# Computed mutations in a minibinder against (4S)-4-hydroxy-5-phosphonooxypentane-2,3-dione isomerase

The target was (4S)-4-hydroxy-5-phosphonooxypentane-2,3-dione isomerase from Actinomycetes.

Target sequence: MYTLFVMLDVHADRVDEFLDAITVNATASLRDEPGCLAFDVHRDAENPTRFYLYEIYADEDAFRVAHRGAPHYARWQDAAKRCVVDGSHRNTFAHPVHLGGTAATG

Starting binder sequence: SRAERGRRELRRAARAGDVERLARLLSPFLPPEYARRFARRLIAKAREDEDEMVRFAVKAMRRAAKTPEQRRHLRRFRR

Co-folded model of the target and the binder:
Amino acid sequence: MYTLFVMLDVHADRVDEFLDAITVNATASLRDEPGCLAFDVHRDAENPTRFYLYEIYADEDAFRVAHRGAPHYARWQDAAKRCVVDGSHRNTFAHPVHLGGTAATG
Amino acid sequence: SRAERGRRELRRAARAGDVERLARLLSPFLPPEYARRFARRLIAKAREDEDEMVRFAVKAMRRAAKTPEQRRHLRRFRR
Repeated sequence: MYTLFVMLDVHADRVDEFLDAITVNATASLRDEPGCLAFDVHRDAENPTRFYLYEIYADEDAFRVAHRGAPHYARWQDAAKRCVVDGSHRNTFAHPVHLGGTAATG
Repeated sequence: SRAERGRRELRRAARAGDVERLARLLSPFLPPEYARRFARRLIAKAREDEDEMVRFAVKAMRRAAKTPEQRRHLRRFRR
């Protein structure tokens, strides 16, 4: 498994456009990519224009080739050019060492 | 064949809406909570197209199979 943590700063006047675009990207990734295992979007608890993505792929090529080659990714890239502050995008890649149970949510 | 039987097991569990049965079939490849999340996606897909659901599940398992043991488990679902 291959984990991606993303941090993004979003222009204050583009947050609604960003949320629409990232929601479409996340939804299409989970719907259409067998190798996309999780795609969670978080807003910073104190900074309303900072966001975090938590993505899990079955392997590195599920991210590098399948996800990055998807038409919904290309559309996300176009929206990101408008919405994301230049130079703010940070990707951190990891492999799971221990995945605890998800806290009960229902 | 062995692969046909495994694919039938996927279809039966998805038709039944049986998250835990699908998660057990996925357990060689995915941690328990992610297997359950993926199982719910498979159930939703199967309502629209069972053959696509099977192809989707087999592709996910194939990508996740890294060890010789996992590749042996994969033969239960593909040749």

All structures here were modelled, and each effect on binding was a computed call, based on how a structure prediction model scored the interface; nothing was measured.

## Helix 4 beside the target's P34, with Y34 on helix 3

Step 1 made a single mutation, A60T, in the starting design, the first parent. The variant's engagement with the target likely remained steady. A60, on binder helix 4, had packed against the target's P34. T60 kept that contact and added a side-chain hydrogen bond to the P34 backbone, while R41 of the binder lost one of its hydrogen bonds, to the backbone of the target's E33. The gain and the loss may have offset each other. The parent stayed as it was.

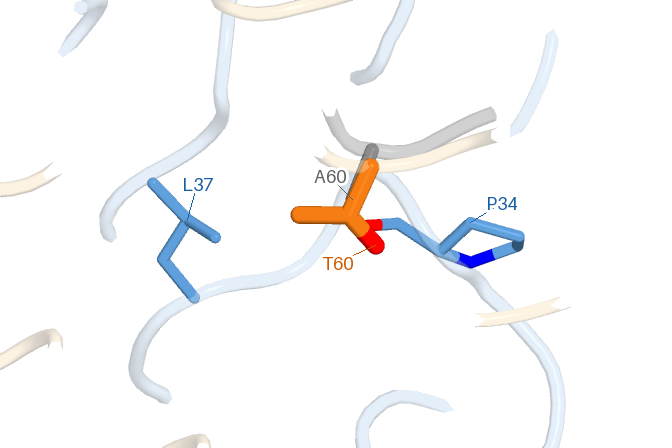
Close-up of A60T near the target's P34 and L37, with the old side chain gray, the new one orange and the target's residues blue. In every panel, a dashed line is a polar contact in that particular model; the text follows the consensus of the predictions, so the two can differ.

Step 2 combined Y34L/F56V/K59G. Against the target: strongly unfavorable, by prediction. In the parent, Y34 on helix 3 packed against the target's I56 and L99, F56 on helix 4 covered R31, D32, E33 and P34, and K59 lay along P34. None of the replacements could be placed reliably. All three were smaller than the originals, so lost contact area probably contributed, though the shares cannot be separated. The parent was kept.

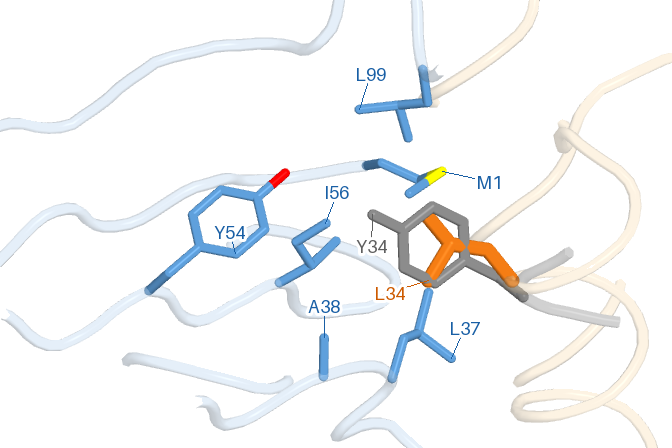
Close-up of Y34L with the target's M1, L37, A38, Y54, I56 and L99.

Step 3: substitution set F56Y/R63D/A64F; standing against the parent: predicted to underperform it. All three positions lie on helix 4. F56 had covered the target's R31 to P34, R63 had formed a salt bridge with D59 and packed against A62, and A64 had only grazed A58. The new side chains had no dependable modelled positions. R63D placed a negative charge where the parent had paired a positive one with D59, a likely source of repulsion, but the other two mutations may also have mattered. The parent did not change.

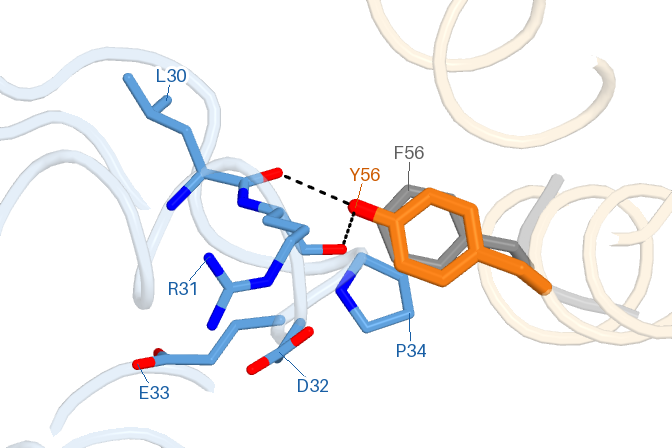
Close-up of F56Y with the target's L30, R31, D32, E33 and P34.

Step 4 introduced E33Q/A60T/R63Y, which was predicted to strengthen binding to the target. On helix 3, E33 had packed against the target's T102, whereas Q33 made only light contact with L99, G100 and G101. T60 again touched P34 and hydrogen-bonded to its backbone. Y63 gave up the salt bridge with D59 but packed against P34, G35, A58 and A62. That broader aromatic contact may have helped. A60T alone had been neutral in the starting design, yet the gain cannot be assigned to either of the other mutations. All three were carried into the new parent.

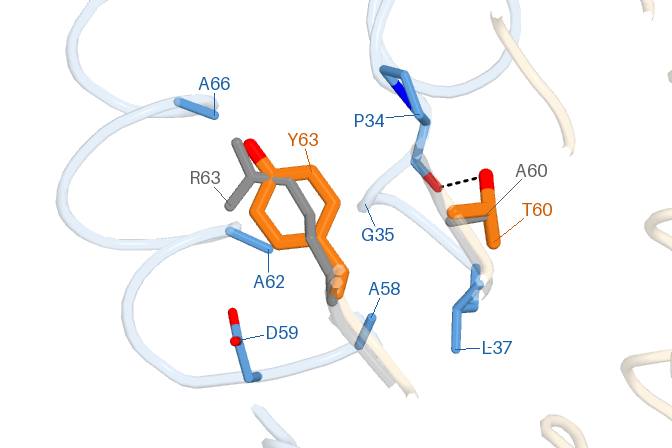
Close-up of R63Y and A60T with the target's P34, G35, L37, A58, D59, A62 and A66.

## Helix 3 and the loop leading into it

Step 5 tested Y34K/R37N/R41D on helix 3. The variant's engagement with the target likely faded, and by a large margin. Y34 had packed against the target's M1, A38, I56 and L99. R37 had paired with D40, and R41 had packed against L30 while hydrogen-bonding to the backbone of L30 and C36. The model did not settle on positions for the replacements. A charged lysine probably suited the largely nonpolar surroundings of Y34 poorly, but the three effects remain entangled. The parent stood.

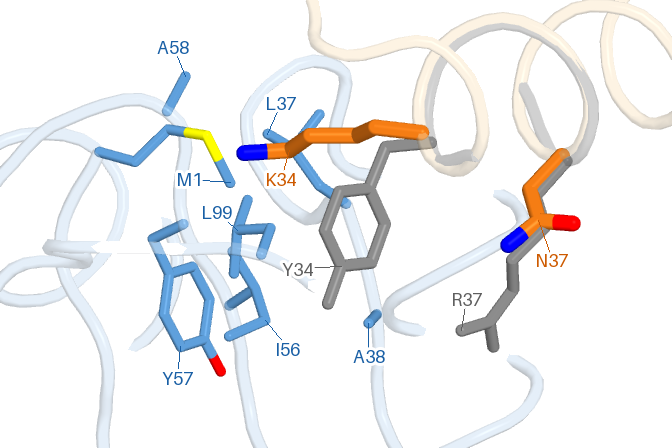
Close-up of Y34K and R37N with the target's M1, L37, A38, I56, Y57, A58 and L99.

Step 6 brought together P31Y/R37E/F38W. Against the target: strongly unfavorable, as modelled. P31, in the loop before helix 3, had packed against the target's M1 and L99; R37 had formed its salt bridge with D40; and F38 had made slight contact with P34. No replacement had a trustworthy position. R37E set a negative charge where a positive one had met D40, so repulsion was a plausible factor, though not a proven cause. The parent was retained.

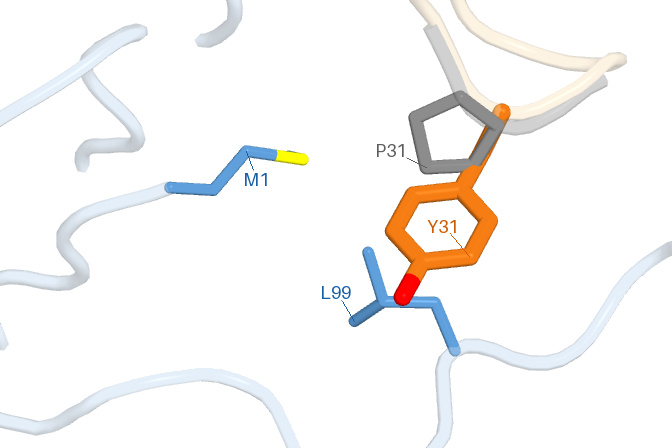
Close-up of P31Y with the target's M1 and L99.

Step 7: substitution set Y34E/K45E/F56E; standing against the parent: predicted to underperform it by far. Y34 had packed against the target's M1, A38, I56 and L99, K45 on helix 3 had hydrogen-bonded to the backbone of R31, and F56 had covered R31 to P34. The glutamates' placements were all uncertain. Exchanging two aromatic rings for charged side chains probably cost nonpolar contact, but K45E was never separated from them. The parent remained unchanged.

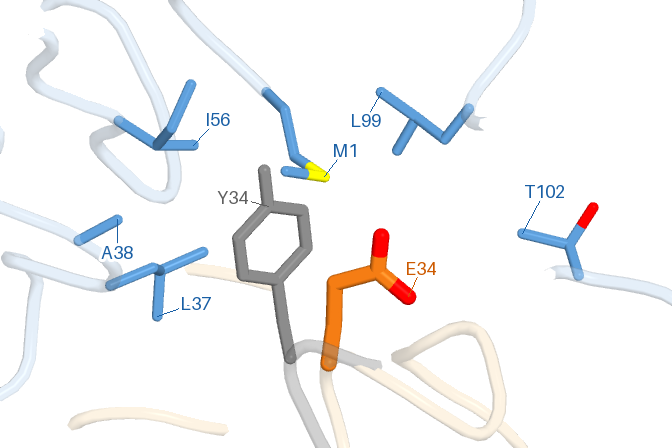
Close-up of Y34E with the target's M1, L37, A38, I56, L99 and T102.

Step 8 paired Q33R/R41Y, which was predicted to weaken binding to the target greatly. Q33 had made only light contact with the target's L99, G100 and G101. R41 had done more, packing against L30 and hydrogen-bonding to the backbone of L30 and C36. Neither new side chain was positioned with confidence. Tyrosine lacks arginine's positive charge and has fewer hydrogen-bonding groups, so it may not have replaced those links; Q33R could also have contributed. The parent was not replaced.

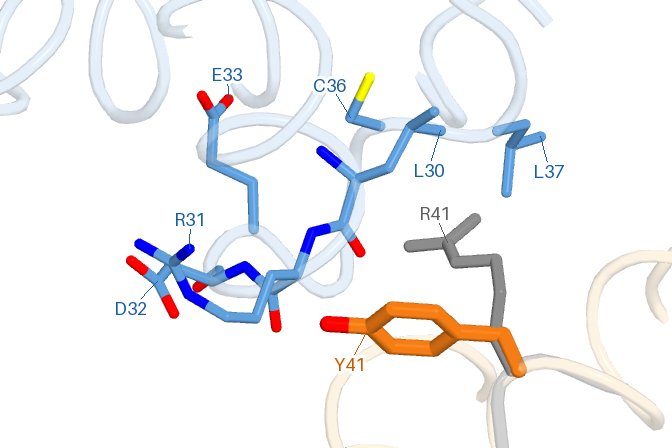
Close-up of R41Y with the target's L30, R31, D32, E33, C36 and L37.

Step 9 changed neighboring helix 3 residues, R36E/R37A. The variant's engagement with the target likely intensified. R36 had made no steady target contact, and E36 made none either. R37 had formed a salt bridge with the target's D40, and A37 lost it without gaining a steady contact. The listed contacts therefore do not explain the improvement, and the two mutations were not tested apart. Both were carried forward in the new parent.

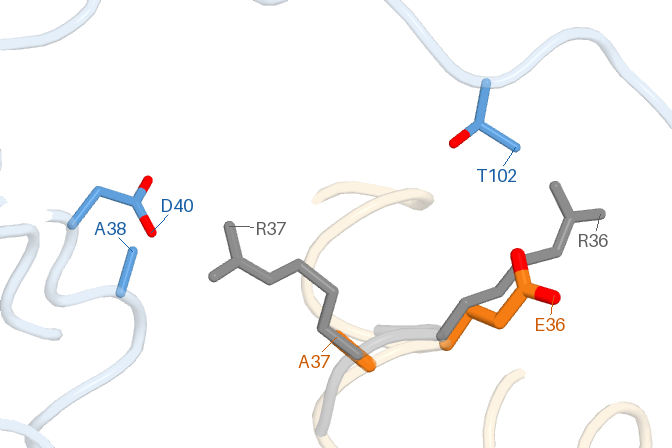
Close-up of R37A and R36E with the target's A38, D40 and T102.

## Aromatic positions 34, 56 and 63

Step 10 joined E36S/F56Q/T60S. Against the target: strongly unfavorable, by prediction. E36 had no steady target contact to lose. F56 had covered the target's R31, D32, E33 and P34, while T60 had packed against P34 and hydrogen-bonded to its backbone. The model left all three new side chains poorly defined. Replacing the phenylalanine ring with polar glutamine probably reduced nonpolar contact, but T60S and E36S prevent a firm assignment. The parent stayed in place.

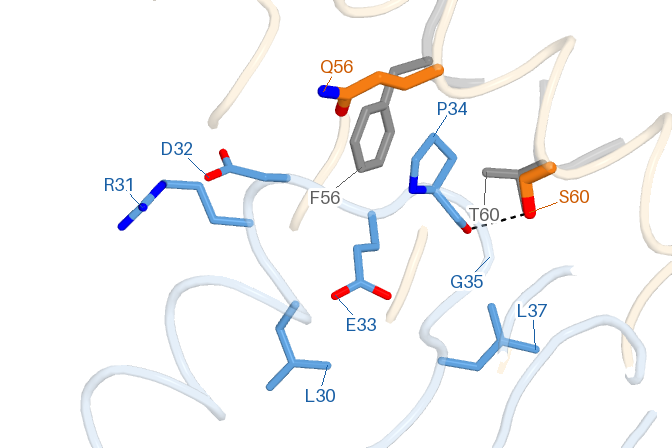
Close-up of F56Q and T60S with the target's L30, R31, D32, E33, P34, G35 and L37.

Step 11: single substitution Y34S; standing against the parent: predicted to underperform it by far. Y34 had packed against the target's M1, I56 and L99. The position of S34 was not reliable, but serine is small and has no aromatic ring, so it probably left much of this nonpolar contact unfilled. With no companion mutation, this step tied the predicted loss directly to position 34. The parent was kept.

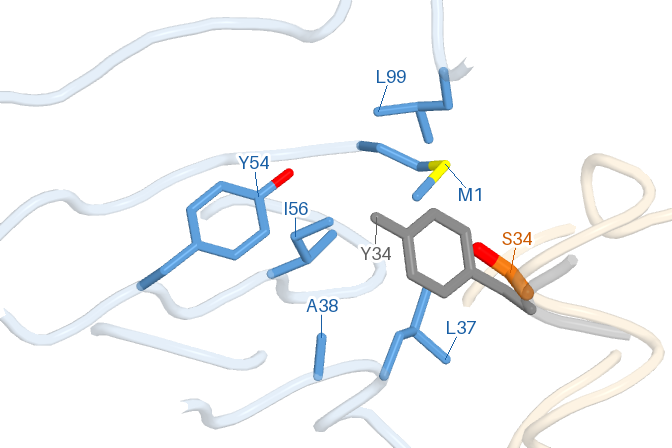
Close-up of Y34S with the target's M1, L37, A38, Y54, I56 and L99.

Step 12 made Y63W alone, which was predicted to weaken binding to the target. Y63 had packed against the target's G35, A58 and A62. W63 kept G35 and A62, lost A58, and reached P34, D59 and D61. The longer contact list did not bring a better prediction; the larger ring system may have fitted this site less well. Y63 was retained in the parent.

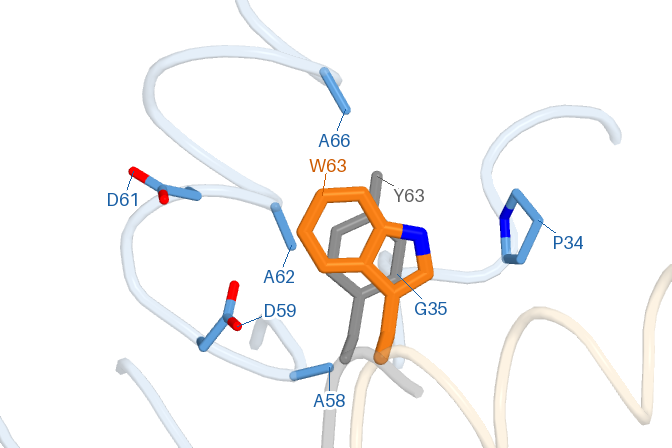
Close-up of Y63W with the target's P34, G35, A58, D59, D61, A62 and A66.

Step 13 combined R41Q/Y63F/A64K. The variant's engagement with the target likely faded sharply. R41 had packed against the target's L30 and hydrogen-bonded to the backbone of L30, E33 and C36. Y63 had packed against G35, A58 and A62, and A64 had brushed A58. The replacements had no firm modelled positions. Glutamine is shorter than arginine and uncharged, so it may have failed to cover the same backbone sites, but the result does not isolate R41Q. The parent was unchanged.

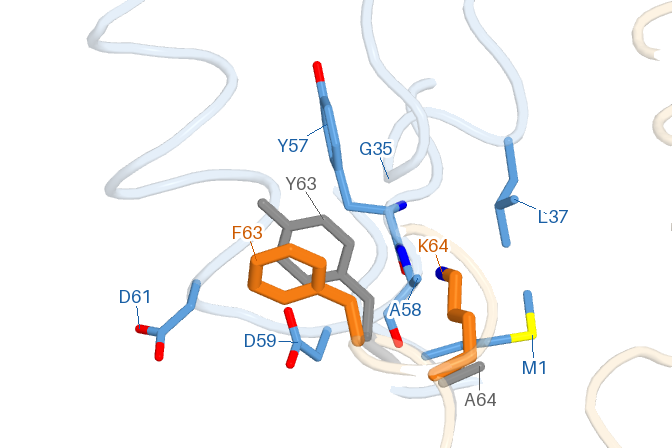
Close-up of Y63F and A64K with the target's M1, G35, L37, Y57, A58, D59 and D61.

## Position 38, the entry loop and the backbone contacts

Step 14 made F38M alone on helix 3. Against the target: strongly favorable, by prediction. F38 had made only slight contact with the target's P34. M38 also touched lightly, but reached C36 and L37 as well as P34. Methionine is nonpolar and more flexible than phenylalanine, which may have suited this shallow contact, although such modest changes do not fully explain so large an effect. F38M was carried into the new parent.

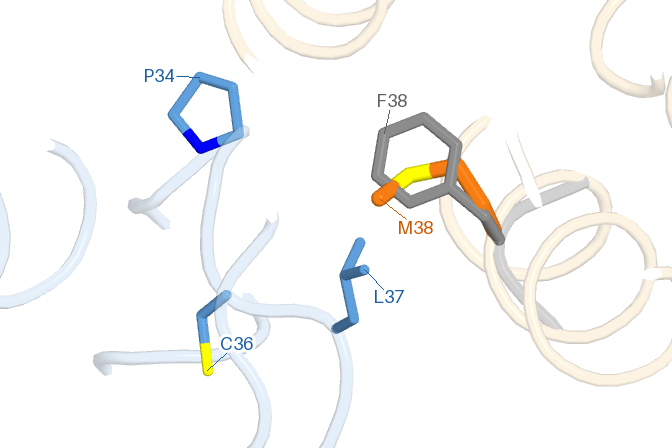
Close-up of F38M with the target's P34, C36 and L37.

Step 15: substitution set P31L/R41P/F56N; standing against the parent: predicted to underperform it by far. P31 had packed against the target's M1 and L99, R41 had bonded to the backbone of L30, E33 and C36, and F56 had covered R31 to P34. None of the new side chains was placed dependably. Proline tends to disrupt helices, so R41P may have disturbed helix 3, but all three positions had useful contacts to lose. The parent was not altered.

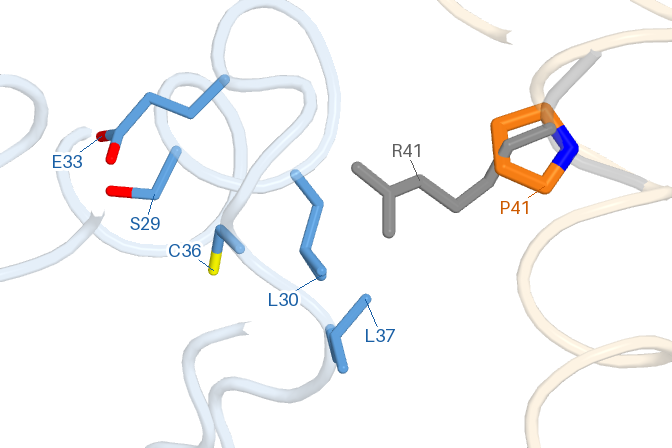
Close-up of R41P with the target's S29, L30, E33, C36 and L37.

Step 16 changed only L30F, in the loop before helix 3, and was predicted to weaken binding to the target greatly. Both L30 and F30 of the binder packed against the target's L37. Elsewhere, binder Y34 gained contact with L99 while P31 lost it. The bulkier ring may have disturbed the loop, but the contacts alone do not account for so large a drop. L30 was retained.

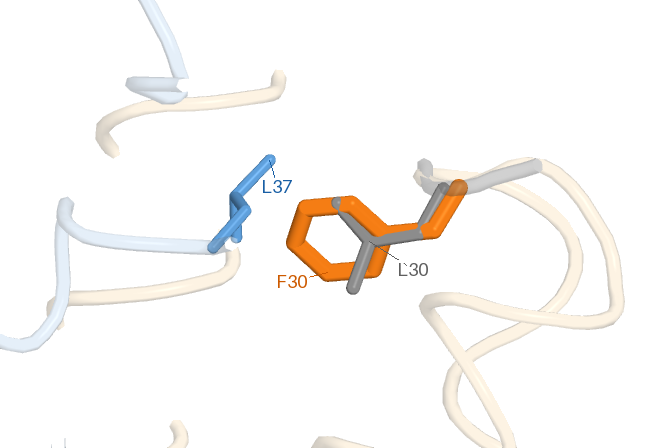
Close-up of L30F with the target's L37.

Step 17 paired F56W/A64G on helix 4. The variant's engagement with the target likely faded by a wide margin. W56 kept F56's contacts with the target's R31, D32, E33 and P34, while G64 lost the faint touch on A58. Y34 gained contact with L37 and L99, but T60 no longer packed against P34. Tryptophan's greater size may have disturbed the neighboring fit; A64G leaves the cause open. The parent stood.

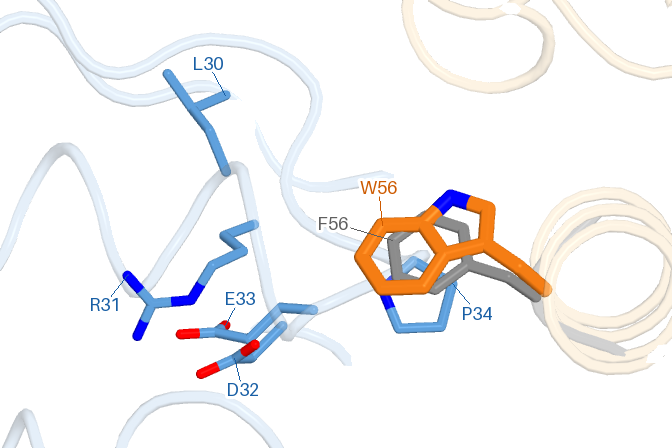
Close-up of F56W with the target's L30, R31, D32, E33 and P34.

Step 18 tested R41L/F56M/A64F. Against the target: strongly unfavorable, as modelled. R41 had packed against the target's L30 and hydrogen-bonded to the backbone of L30, E33 and C36; F56 had covered R31 to P34; and A64 had grazed A58. All three replacements were left without settled positions. Leucine's side chain cannot form hydrogen bonds, a probable cost at position 41, though not a separable one. The parent was preserved.

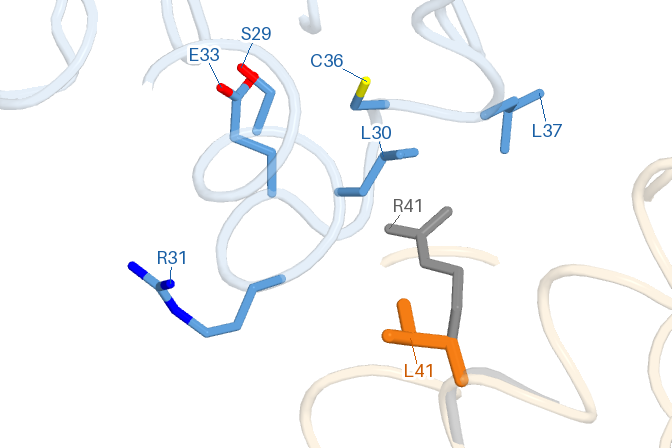
Close-up of R41L with the target's S29, L30, R31, E33, C36 and L37.

Step 19: substitution set K45D/K59I; standing against the parent: predicted to underperform it by far. K45 had hydrogen-bonded to the backbone of the target's R31, and K59 had packed against P34. Neither replacement was modelled with certainty. Aspartate is shorter than lysine and oppositely charged, so it may not have restored the K45 contact, but K59I could share responsibility. The parent was unchanged.

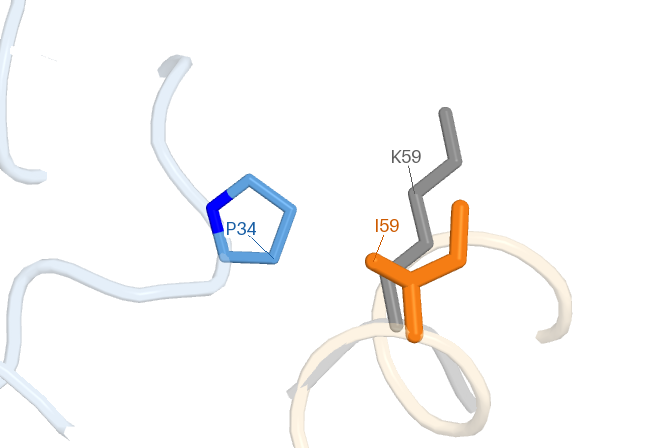
Close-up of K59I with the target's P34.

The best design overall was therefore the one reached at step 14, carrying E33Q/R36E/R37A/F38M/A60T/R63Y. It was predicted to bind far better than the starting design.

Final binder sequence: SRAERGRRELRRAARAGDVERLARLLSPFLPPQYAEAMARRLIAKAREDEDEMVRFAVKTMRYAAKTPEQRRHLRRFRR

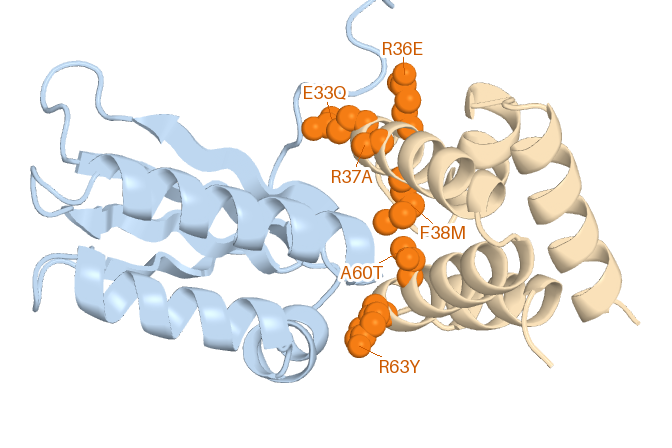
The whole final complex, with the target pale blue, the binder pale orange and the side chains that differ from the start shown as orange spheres.

## What this target wants from a binder

The predictions favored an aromatic anchor at Y34, set against the target's M1 and I56. Serine alone was much worse there, and leucine, lysine and glutamate appeared only in losing combinations. F56 covered the target's R31 to P34, and every set that changed it lost, even with tyrosine or tryptophan. Phenylalanine is thus the favored choice, although no F56 mutation was tested alone.

R41 and K45 are best kept as long, positively charged side chains that hydrogen-bond to the target's backbone. All replacements at either position occurred in much weaker combinations, so their individual costs remain uncertain. The same caution applies to P31 and K59, which supplied contacts with M1 and L99, and with P34, respectively.

At position 63, tyrosine was favored over tryptophan in a direct comparison; phenylalanine and aspartate were tested only within losing sets. Threonine at 60 was compatible with the best design, but was neutral when introduced alone. At position 38, a flexible nonpolar methionine was strongly favored over phenylalanine. L30 is best left as leucine, since phenylalanine alone was much worse despite keeping its contact with L37.

The salt bridge between R37 and the target's D40 appeared dispensable, as its loss accompanied a predicted gain when R36E was also present. The predictions advise against placing charge or small polar groups at the nonpolar anchor Y34, and against assuming that a larger side chain or a longer contact list means stronger binding.